The target is thioredoxin, from bacteria.

Target sequence: MDVSSETFETDVIERSREVPVIVDFWAPWCGPCHMLAPVLEREVERRGGAVELVKVNIDDNPDIARRFAISGIPAVKAFSDGAVVKEFVGAVPPVVVAGFLDALRDEVAA

Starting binder, a 70-residue minibinder: GKTAREAIKEYSEEIEEAFRKDGKEGLRIALFHYEAMRRIAREHDDEDLEGYIRMNRRSIKRMLEELENQ

In silico complex, binder last:
């Protein structure tokens, strides 16, 4: 799901009070972003709605990129209760993505 | 004229295709396009974009070095 400046508060901030929201910050020209996206999609799908994935195009939404101090892409930030609780930068291997998502489940359950 | 962001959008399909090829050839093609994009970002004084491009170039160079050392 694509999120913009107009929908970010509803689809990320407010939504993250019900379920963790994973935000993928990307741009069309970013080669490594295209490597990471299918891995994120697969790993989120495997968790059956325990987390949600959205995408923010930083070229179309420079205000969001500035708000969250995006200094490199791909950047992934996990939101819970309206705040960033975990993040990473770069096209990491699938095992790292899995660990990232699993850590969110453990934190919520605790 | 175009903004830097609009100008580099034209490279997106070439970059995606280059990464789809898998291997050294695709990474070298991507680096060629990234150099052009970096110049555009610099010419338009888009420092954030230039920074994003530099990070991507470092990542791609690292990937290429790993393949060359196998």
């Amino acid at each position: 799901m694509d999120v913009s400046s107009e929908t970010f508060e509803t689809d990320v901030i407010e939504r993250s009070r019900e379920v963790p929201v994973i935000v993928d910050f990307w741009a069309p020209w970013c080669g490594p972003c295209h490597m990471l996206a299918p891995v994120l999609e697969r790993e989120v799908e495997r968790r059956g709605g325990a987390v949600e994935l959205v995408k923010v195009n930083i070229d179309d939404n420079p205000d969001i990129a500035r708000r969250f101090a995006i200094s490199g892409i791909p950047a992934v930030k996990a939101f819970s209760d309206g705040a960033v609780v975990k993040e990473f930068v770069g096209a990491v291997p699938p095992v790292v993505v899995a660990g990232f998502l699993d850590a969110l489940r453990d934190e919520v359950a605790a | 004229g175009k903004t830097a962001r609009e100008a580099i959008k034209e490279y997106s399909e070439e970059i995606e295709e280059a990464f789809r090829k898998d291997g050294k050839e695709g990474l070298r093609i991507a680096l060629f396009h990234y150099e052009a994009m970096r110049r555009i970002a610099r010419e338009h004084d888009d420092e954030d974009l230039e920074g994003y491009i530099r990070m991507n170039r470092r990542s791609i160079k690292r990937m290429l070095e790993e393949l060359e050392n196998q």

All structures and all changes in binding described here are computed by a predictive model; none has been measured in the laboratory.

The first mutant combines two substitutions in helix 1 of the binder, I15A and E16A. In the starting design, which serves as the template, binder Ile15 only grazes target Trp29, Cys30 and Gly31, while binder Glu16 packs against target His34. The double mutant is predicted to be strongly damaging, and the template is unchanged. The model no longer places the binder reliably, so there are no new contacts to interpret. Both substitutions shorten a side chain, and E16A also removes a negative charge; the loss of contact surface probably contributes, but the pair cannot show which position matters more.

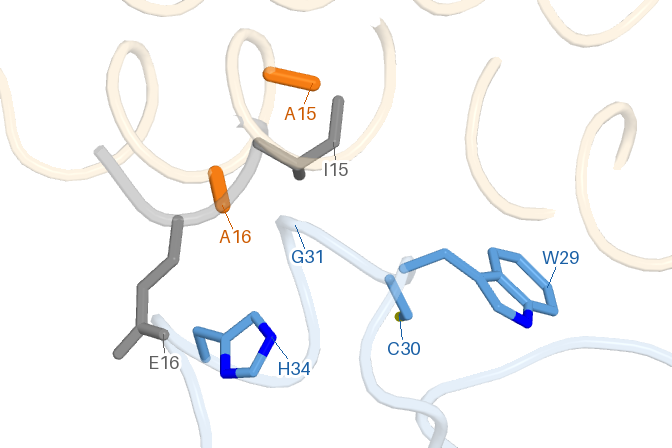
Close-up of I15A and E16A in the binder, with the old side chains gray, the new ones orange, and target residues Trp29, Cys30, Gly31 and His34 blue. The close-ups each come from a single predicted structure, whose polar contacts are dashed; the text follows the consensus of the predictions, so the two can differ.

The next mutant also carries two substitutions, E16F in helix 1 and I53F in helix 3. In the template, binder Glu16 lies against target His34, and binder Ile53 packs on target Trp29. Predicted affinity is far lower with both phenylalanines present, so neither is carried forward. Once again the model finds no dependable arrangement of the two chains. Phenylalanine is bulkier than either residue it replaces, and at position 16 it also trades a charge for a hydrophobic ring. Either change could be responsible, and the result does not separate them.

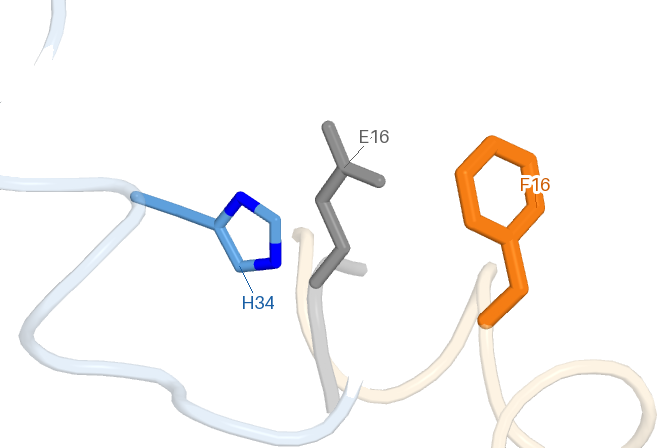
Close-up of E16F in the binder, with the variant laid onto the earlier design's pose and target residue His34 drawn.

S12L replaces a small polar residue in helix 1 with a larger hydrophobic one. Binder Ser12 packs on target Pro28, and its side chain hydrogen-bonds to the backbone of target Trp29. The mutant ranks far worse, and the template stands. No trustworthy interface is predicted for it. Leucine cannot form the hydrogen bond that serine makes and needs more room, so lost polarity and added bulk are both plausible reasons.

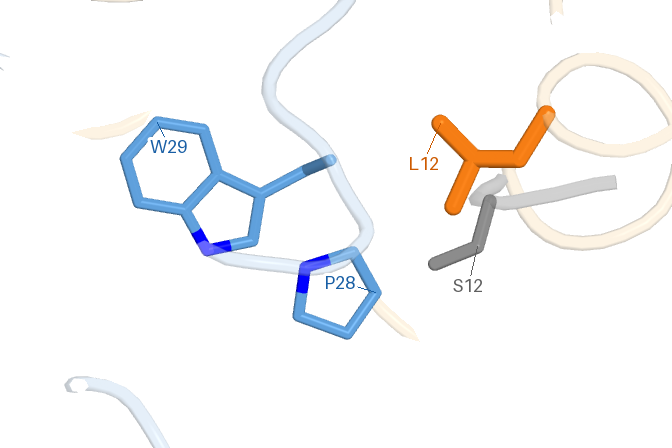
Close-up of S12L in the binder, with target residues Pro28 and Trp29 drawn.

F19Y, near the end of helix 1, adds a single hydroxyl group to an aromatic ring. Binder Phe19 packs on target Gly31, Pro32 and Met35. Despite the modest chemical change, the substitution is predicted to be severely damaging and is not kept. Tyr19 still packs on the same three target residues, so the contacts do not explain the drop. The added polar group may be unwelcome in this largely nonpolar contact, but that remains an inference.

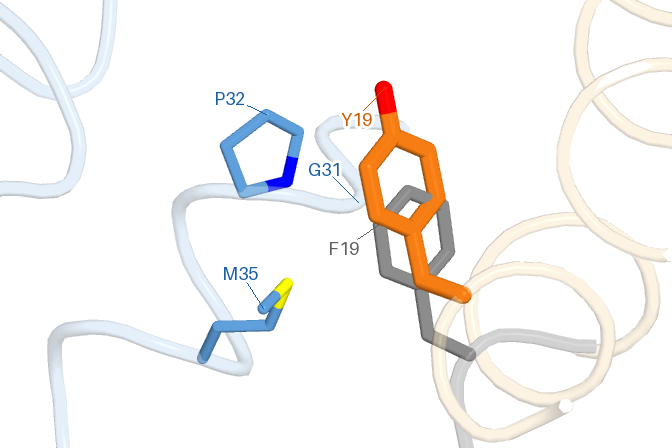
Close-up of F19Y in the binder, with target residues Gly31, Pro32 and Met35 drawn.

G23P falls at the start of helix 2, where binder Gly23 makes no steady contact with the target. This substitution is predicted to be advantageous, and the mutant becomes the new template. Pro23 does not make steady contact either, but the surroundings shift: binder Ser12 now packs on target Trp29, Phe19 on His34 and Leu27 on Gly31. In exchange, Ile8 loses its packing on Trp29, Ser12 its hydrogen bond to the Trp29 backbone, and Phe19 its contact with Pro32. Because proline is far less flexible than glycine, the benefit may come from a steadier binder backbone rather than from direct contact.

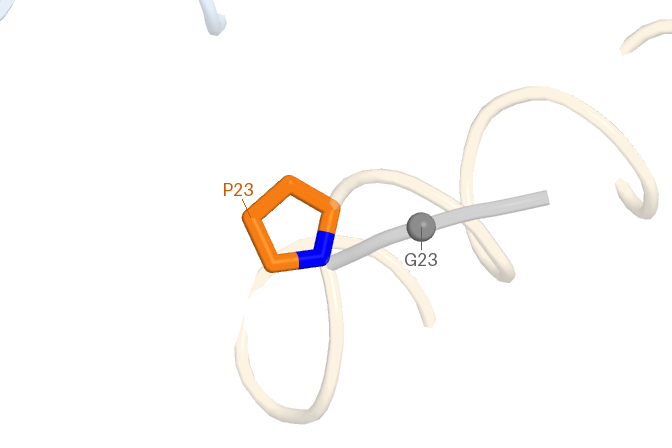
Close-up of G23P in the binder, with the old binder laid onto the new pose; no target residue is close enough to be drawn.

I60S changes a residue in helix 3. In the updated template, binder Ile60 packs on target Pro32. The mutant ranks better and replaces the template. Ser60 makes only slight contact with target Gly31 and Pro32, and binder Asn56 also gives up its packing on Pro32, while binder Pro23 now reaches target Met35. A large hydrophobic side chain therefore seems unnecessary at position 60, and a smaller one may let the neighboring contacts settle differently.

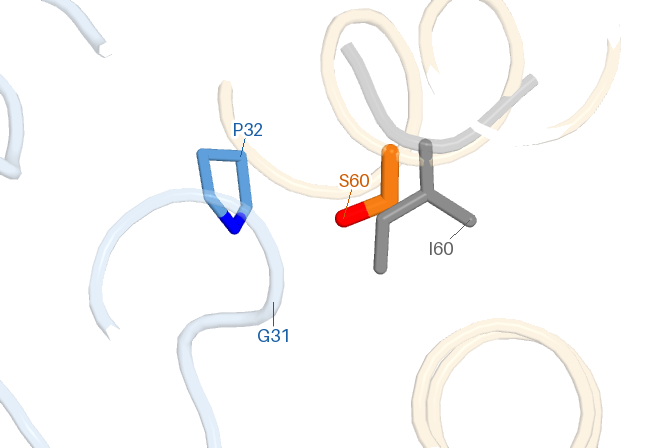
Close-up of I60S in the binder, with target residues Gly31 and Pro32 drawn.

D22N removes a negative charge from the loop just before helix 2. Binder Asp22 has no steady contact with the target. The substitution is predicted to be tolerated, with essentially no change in rank, and the template keeps its aspartate. Asn22 does not engage the target either. The two side chains are similar in size, and with no partner nearby the charge appears to matter little for binding.

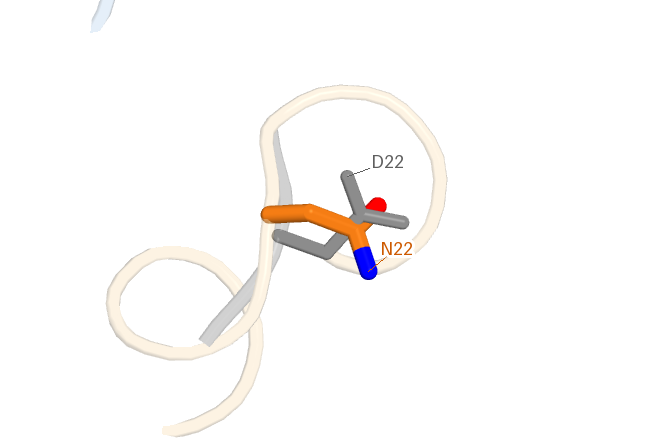
Close-up of D22N in the binder; no target residue is close enough to be drawn.

At position 49 in helix 3, L49F exchanges an aliphatic side chain for an aromatic one. Binder Leu49 packs on target Trp29. Predicted affinity is lower for the mutant, and the leucine is retained. Phe49 still packs on Trp29, but binder Ser12 loses its own packing on that same tryptophan. The larger ring may be crowding the residues that share Trp29.

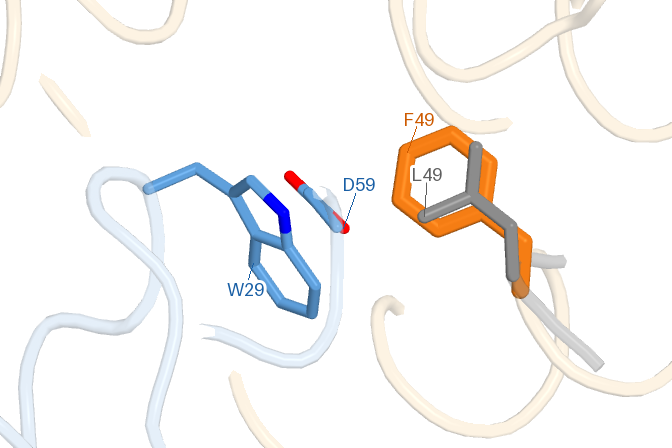
Close-up of L49F in the binder, with target residues Trp29 and Asp59 drawn.

Y34Q affects a helix 2 residue with several roles. The side chain of binder Tyr34 hydrogen-bonds to the backbone of target Trp29 and Gly31, and it also packs on Trp29. The glutamine mutant ranks worse, so the template retains Tyr34. Gln34 has no steady contact with the target, and binder Ser12 loses its packing on Trp29. Binder Asn56 and Ser59 both gain packing on target Pro32, which evidently does not compensate in the prediction. Glutamine is polar but has no aromatic ring, and the loss of both packing and hydrogen bonds is the likely reason.

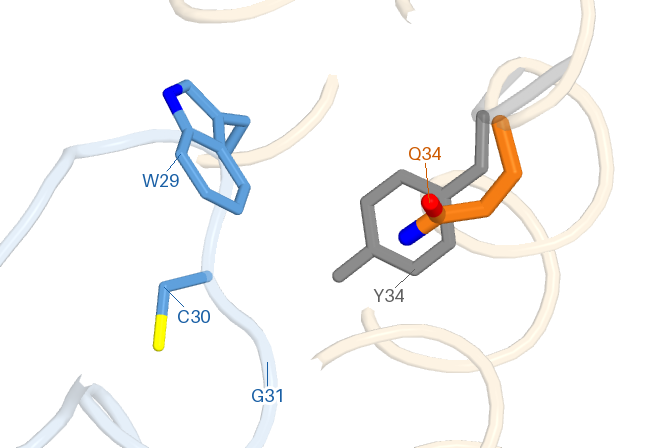
Close-up of Y34Q in the binder, with target residues Trp29, Cys30 and Gly31 drawn.

I15W returns to helix 1, this time as a single substitution. In the current template, binder Ile15 packs on target Trp29. The tryptophan is predicted to be strongly damaging, and Ile15 stays. The model cannot settle on a convincing pose, so the fate of the Trp29 contact is unknown. Tryptophan is much larger than isoleucine, and the space beside Trp29 may be too limited to hold it.

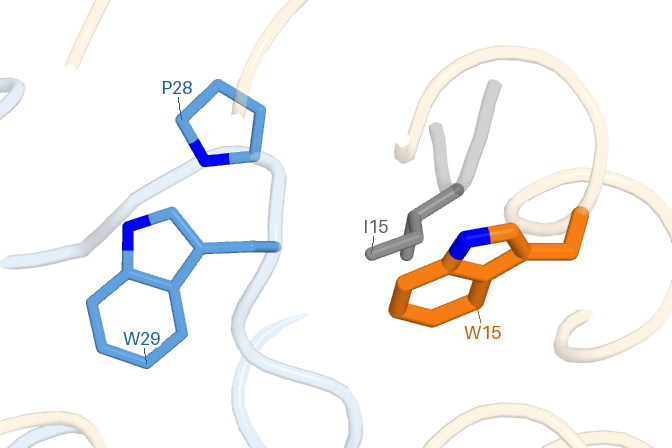
Close-up of I15W in the binder, with target residues Pro28 and Trp29 drawn.

A30L enlarges a small residue in helix 2. Binder Ala30 makes only marginal contact with target Trp29. The mutant ranks far worse and is set aside. Leu30 does pack on Trp29, binder Glu16 gains packing on target Trp26, and binder Ser60 gains a side-chain hydrogen bond to the backbone of target Gly31. Against this, Ser12 loses its packing on Trp29, and both Phe19 and Leu27 lose theirs on Gly31. The extra bulk probably displaces neighbors whose contacts are worth more than the ones gained.

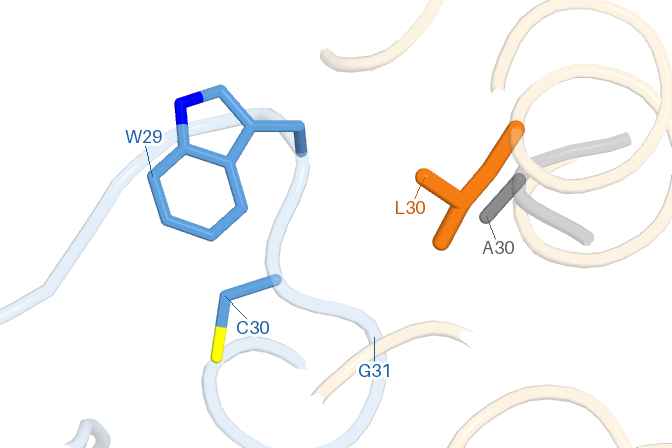
Close-up of A30L in the binder, with target residues Trp29, Cys30 and Gly31 drawn.

Two helix 3 substitutions come together in the next mutant, L49V and S60T. Binder Leu49 packs on target Trp29, whereas binder Ser60 lies only at the edge of target Gly31 and Pro32. The pair ranks worse, and the template is unaltered. Val49 has no steady contact with the target, Thr60 remains as peripheral as the serine was, and binder Phe19 gains packing on target Met35. Valine is shorter than leucine, so the lost contact with Trp29 is a reasonable suspect, although the effect of S60T is not isolated.

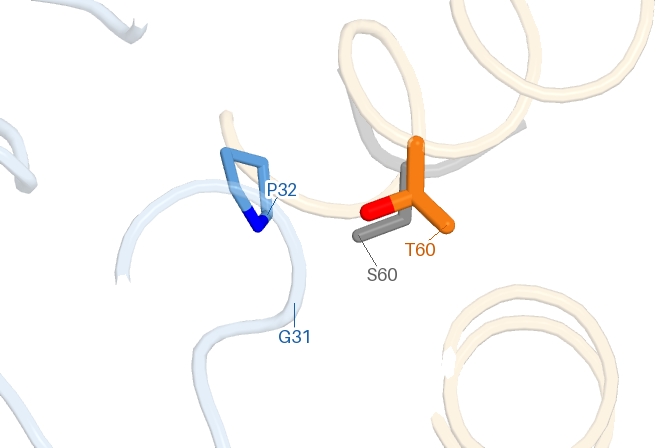
Close-up of S60T in the binder, with target residues Gly31 and Pro32 drawn.

S12I puts a branched hydrophobic residue at position 12 in helix 1. In the template, binder Ser12 packs on target Pro28 and Trp29. Predicted affinity is far lower, and the serine is kept. Ile12 packs on the same two target residues, but binder Arg5 loses its side-chain hydrogen bond to the backbone of target Ile58. As with leucine at this position, the greater bulk is a likely problem, here perhaps by disturbing a neighboring contact.

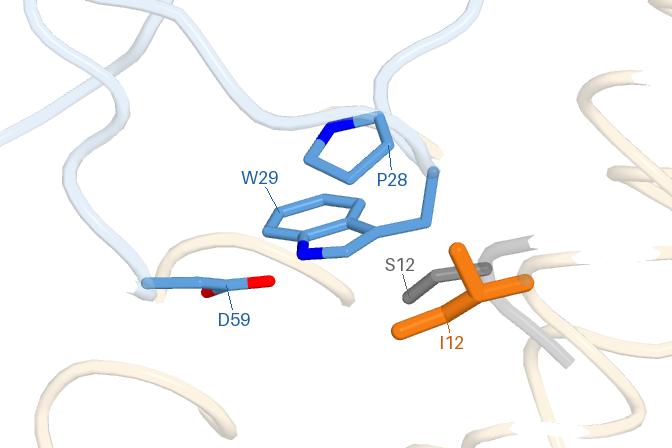
Close-up of S12I in the binder, with target residues Pro28, Trp29 and Asp59 drawn.

The following mutant pairs I8N in helix 1 with L27F in helix 2. Binder Ile8 barely meets target Trp29 and Asp59, while binder Leu27 packs on target Gly31. Together the substitutions are predicted to be advantageous, and both enter the template. Asn8 makes no steady contact; Phe27 packs on Gly31 and also reaches target Met35, and binder Met63 gains packing on target Ala91. The larger aromatic surface at position 27 may well help, but the separate contribution of I8N is unknown.

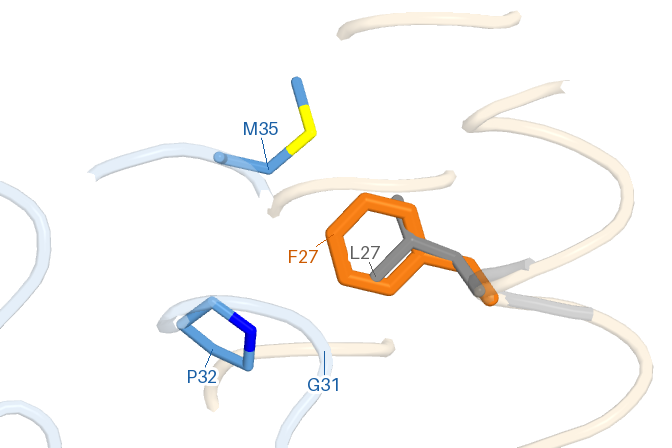
Close-up of L27F in the binder, with target residues Gly31, Pro32 and Met35 drawn.

F19P replaces the helix 1 phenylalanine with proline. In the new template, binder Phe19 packs on target Gly31 and His34. The mutant ranks far worse, and Phe19 remains. The prediction yields no interface that can be relied upon. Proline lacks the aromatic ring and fits poorly within a helix, so lost packing and a disturbed backbone are both possible causes.

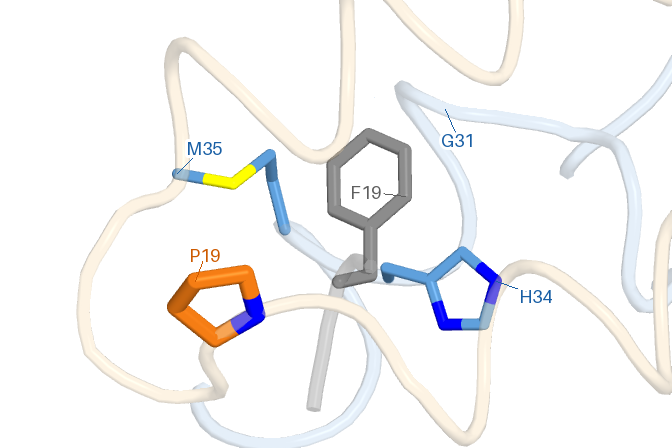
Close-up of F19P in the binder, with the variant laid onto the earlier design's pose and target residues Gly31, His34 and Met35 drawn.

P23L alters the proline at the start of helix 2, which in the template packs on target Met35. The substitution is predicted to be highly damaging, and Pro23 is retained. No credible pose emerges for the leucine mutant. Leucine is hydrophobic too, so hydrophobicity alone does not seem to be what this position needs; the rigidity of proline is the more likely asset.

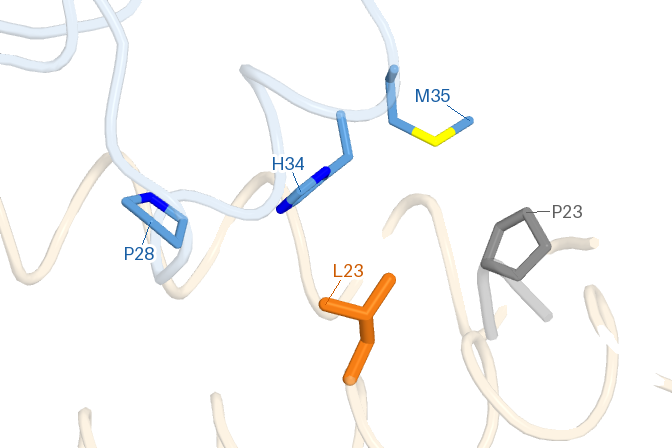
Close-up of P23L in the binder, with the variant laid onto the earlier design's pose and target residues Pro28, His34 and Met35 drawn.

L49F appears again, now in the template that carries Asn8 and Phe27. Binder Leu49 still packs on target Trp29. The mutant ranks worse here as well, and Leu49 is kept. Phe49 maintains the packing on Trp29, but binder Arg5 loses its side-chain hydrogen bond to the backbone of target Ile58. The larger ring again seems to cost a contact elsewhere, though a different one from before.

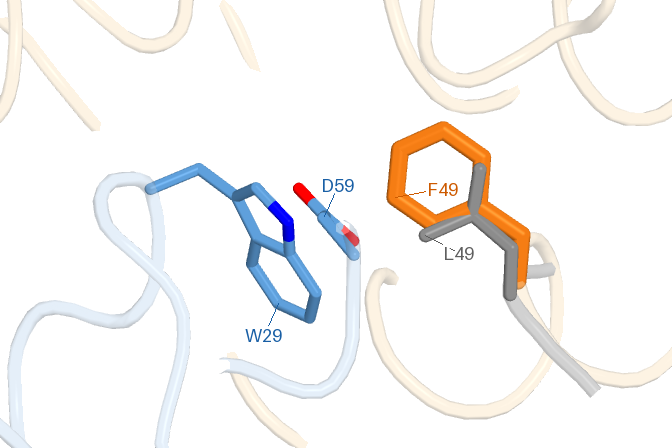
Close-up of L49F in the binder, with target residues Trp29 and Asp59 drawn.

The best design overall is the template carrying G23P, I60S, I8N and L27F. It ranks far better than the starting design, and its interface is predicted with confidence.

Final binder: GKTAREANKEYSEEIEEAFRKDPKEGFRIALFHYEAMRRIAREHDDEDLEGYIRMNRRSSKRMLEELENQ

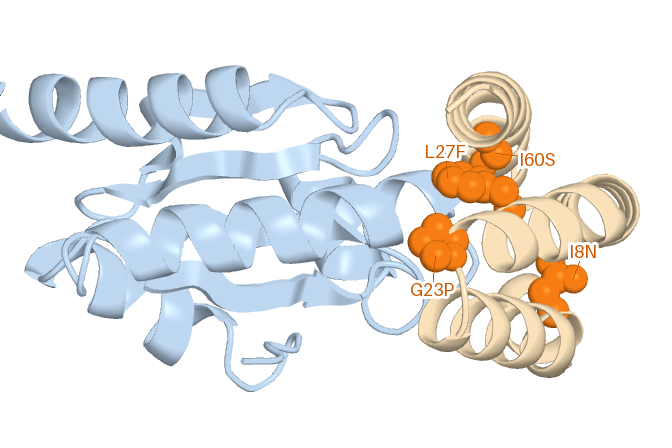
The whole final complex, with the target pale blue, the binder pale orange, and the side chains that differ from the start shown as orange spheres.

The predictions favor a binder built around target Trp29, the exposed tryptophan beside the Cys30–Cys33 pair of thioredoxin's active site. In the final model, binder Ser12, Ile15, Tyr34, Met37, Leu49, Tyr52, Ile53 and Asn56 all pack on it. Around this center, the predictions favor side chains of well-matched size over the largest possible ones. Position 49 favors leucine: phenylalanine ranks worse in two templates, and valine ranks worse in a pair. Position 15 does not accept tryptophan, position 30 favors alanine over leucine, and position 12 favors a small serine over leucine or isoleucine.

Position 34 calls for tyrosine, which combines an aromatic ring with hydrogen bonds to the target backbone; glutamine replaces neither in the model. Position 19 needs phenylalanine beside target Gly31 and His34, since both tyrosine and proline are predicted to be strongly damaging. Phenylalanine at position 27 appears to suit the nearby Gly31 and Met35, although it was introduced together with I8N. Glu16, next to target His34, is probably best left alone, but it was only ever changed alongside another residue.

Away from the center, proline is favored at position 23 over both glycine and leucine, and serine over isoleucine at position 60. Position 22 tolerates the loss of its charge. Binder Tyr52 and Arg5 were never varied, but their modelled contacts make them sensible to keep: Tyr52 packs across target Trp29, Ile58, Ile70, Ser71 and Gly72 and hydrogen-bonds to the Ile70 backbone, while Arg5 forms a salt bridge with target Asp59. What the predictions advise against is added bulk around Trp29, a polar group on the ring at position 19, and the assumption that one more contact always means higher predicted affinity.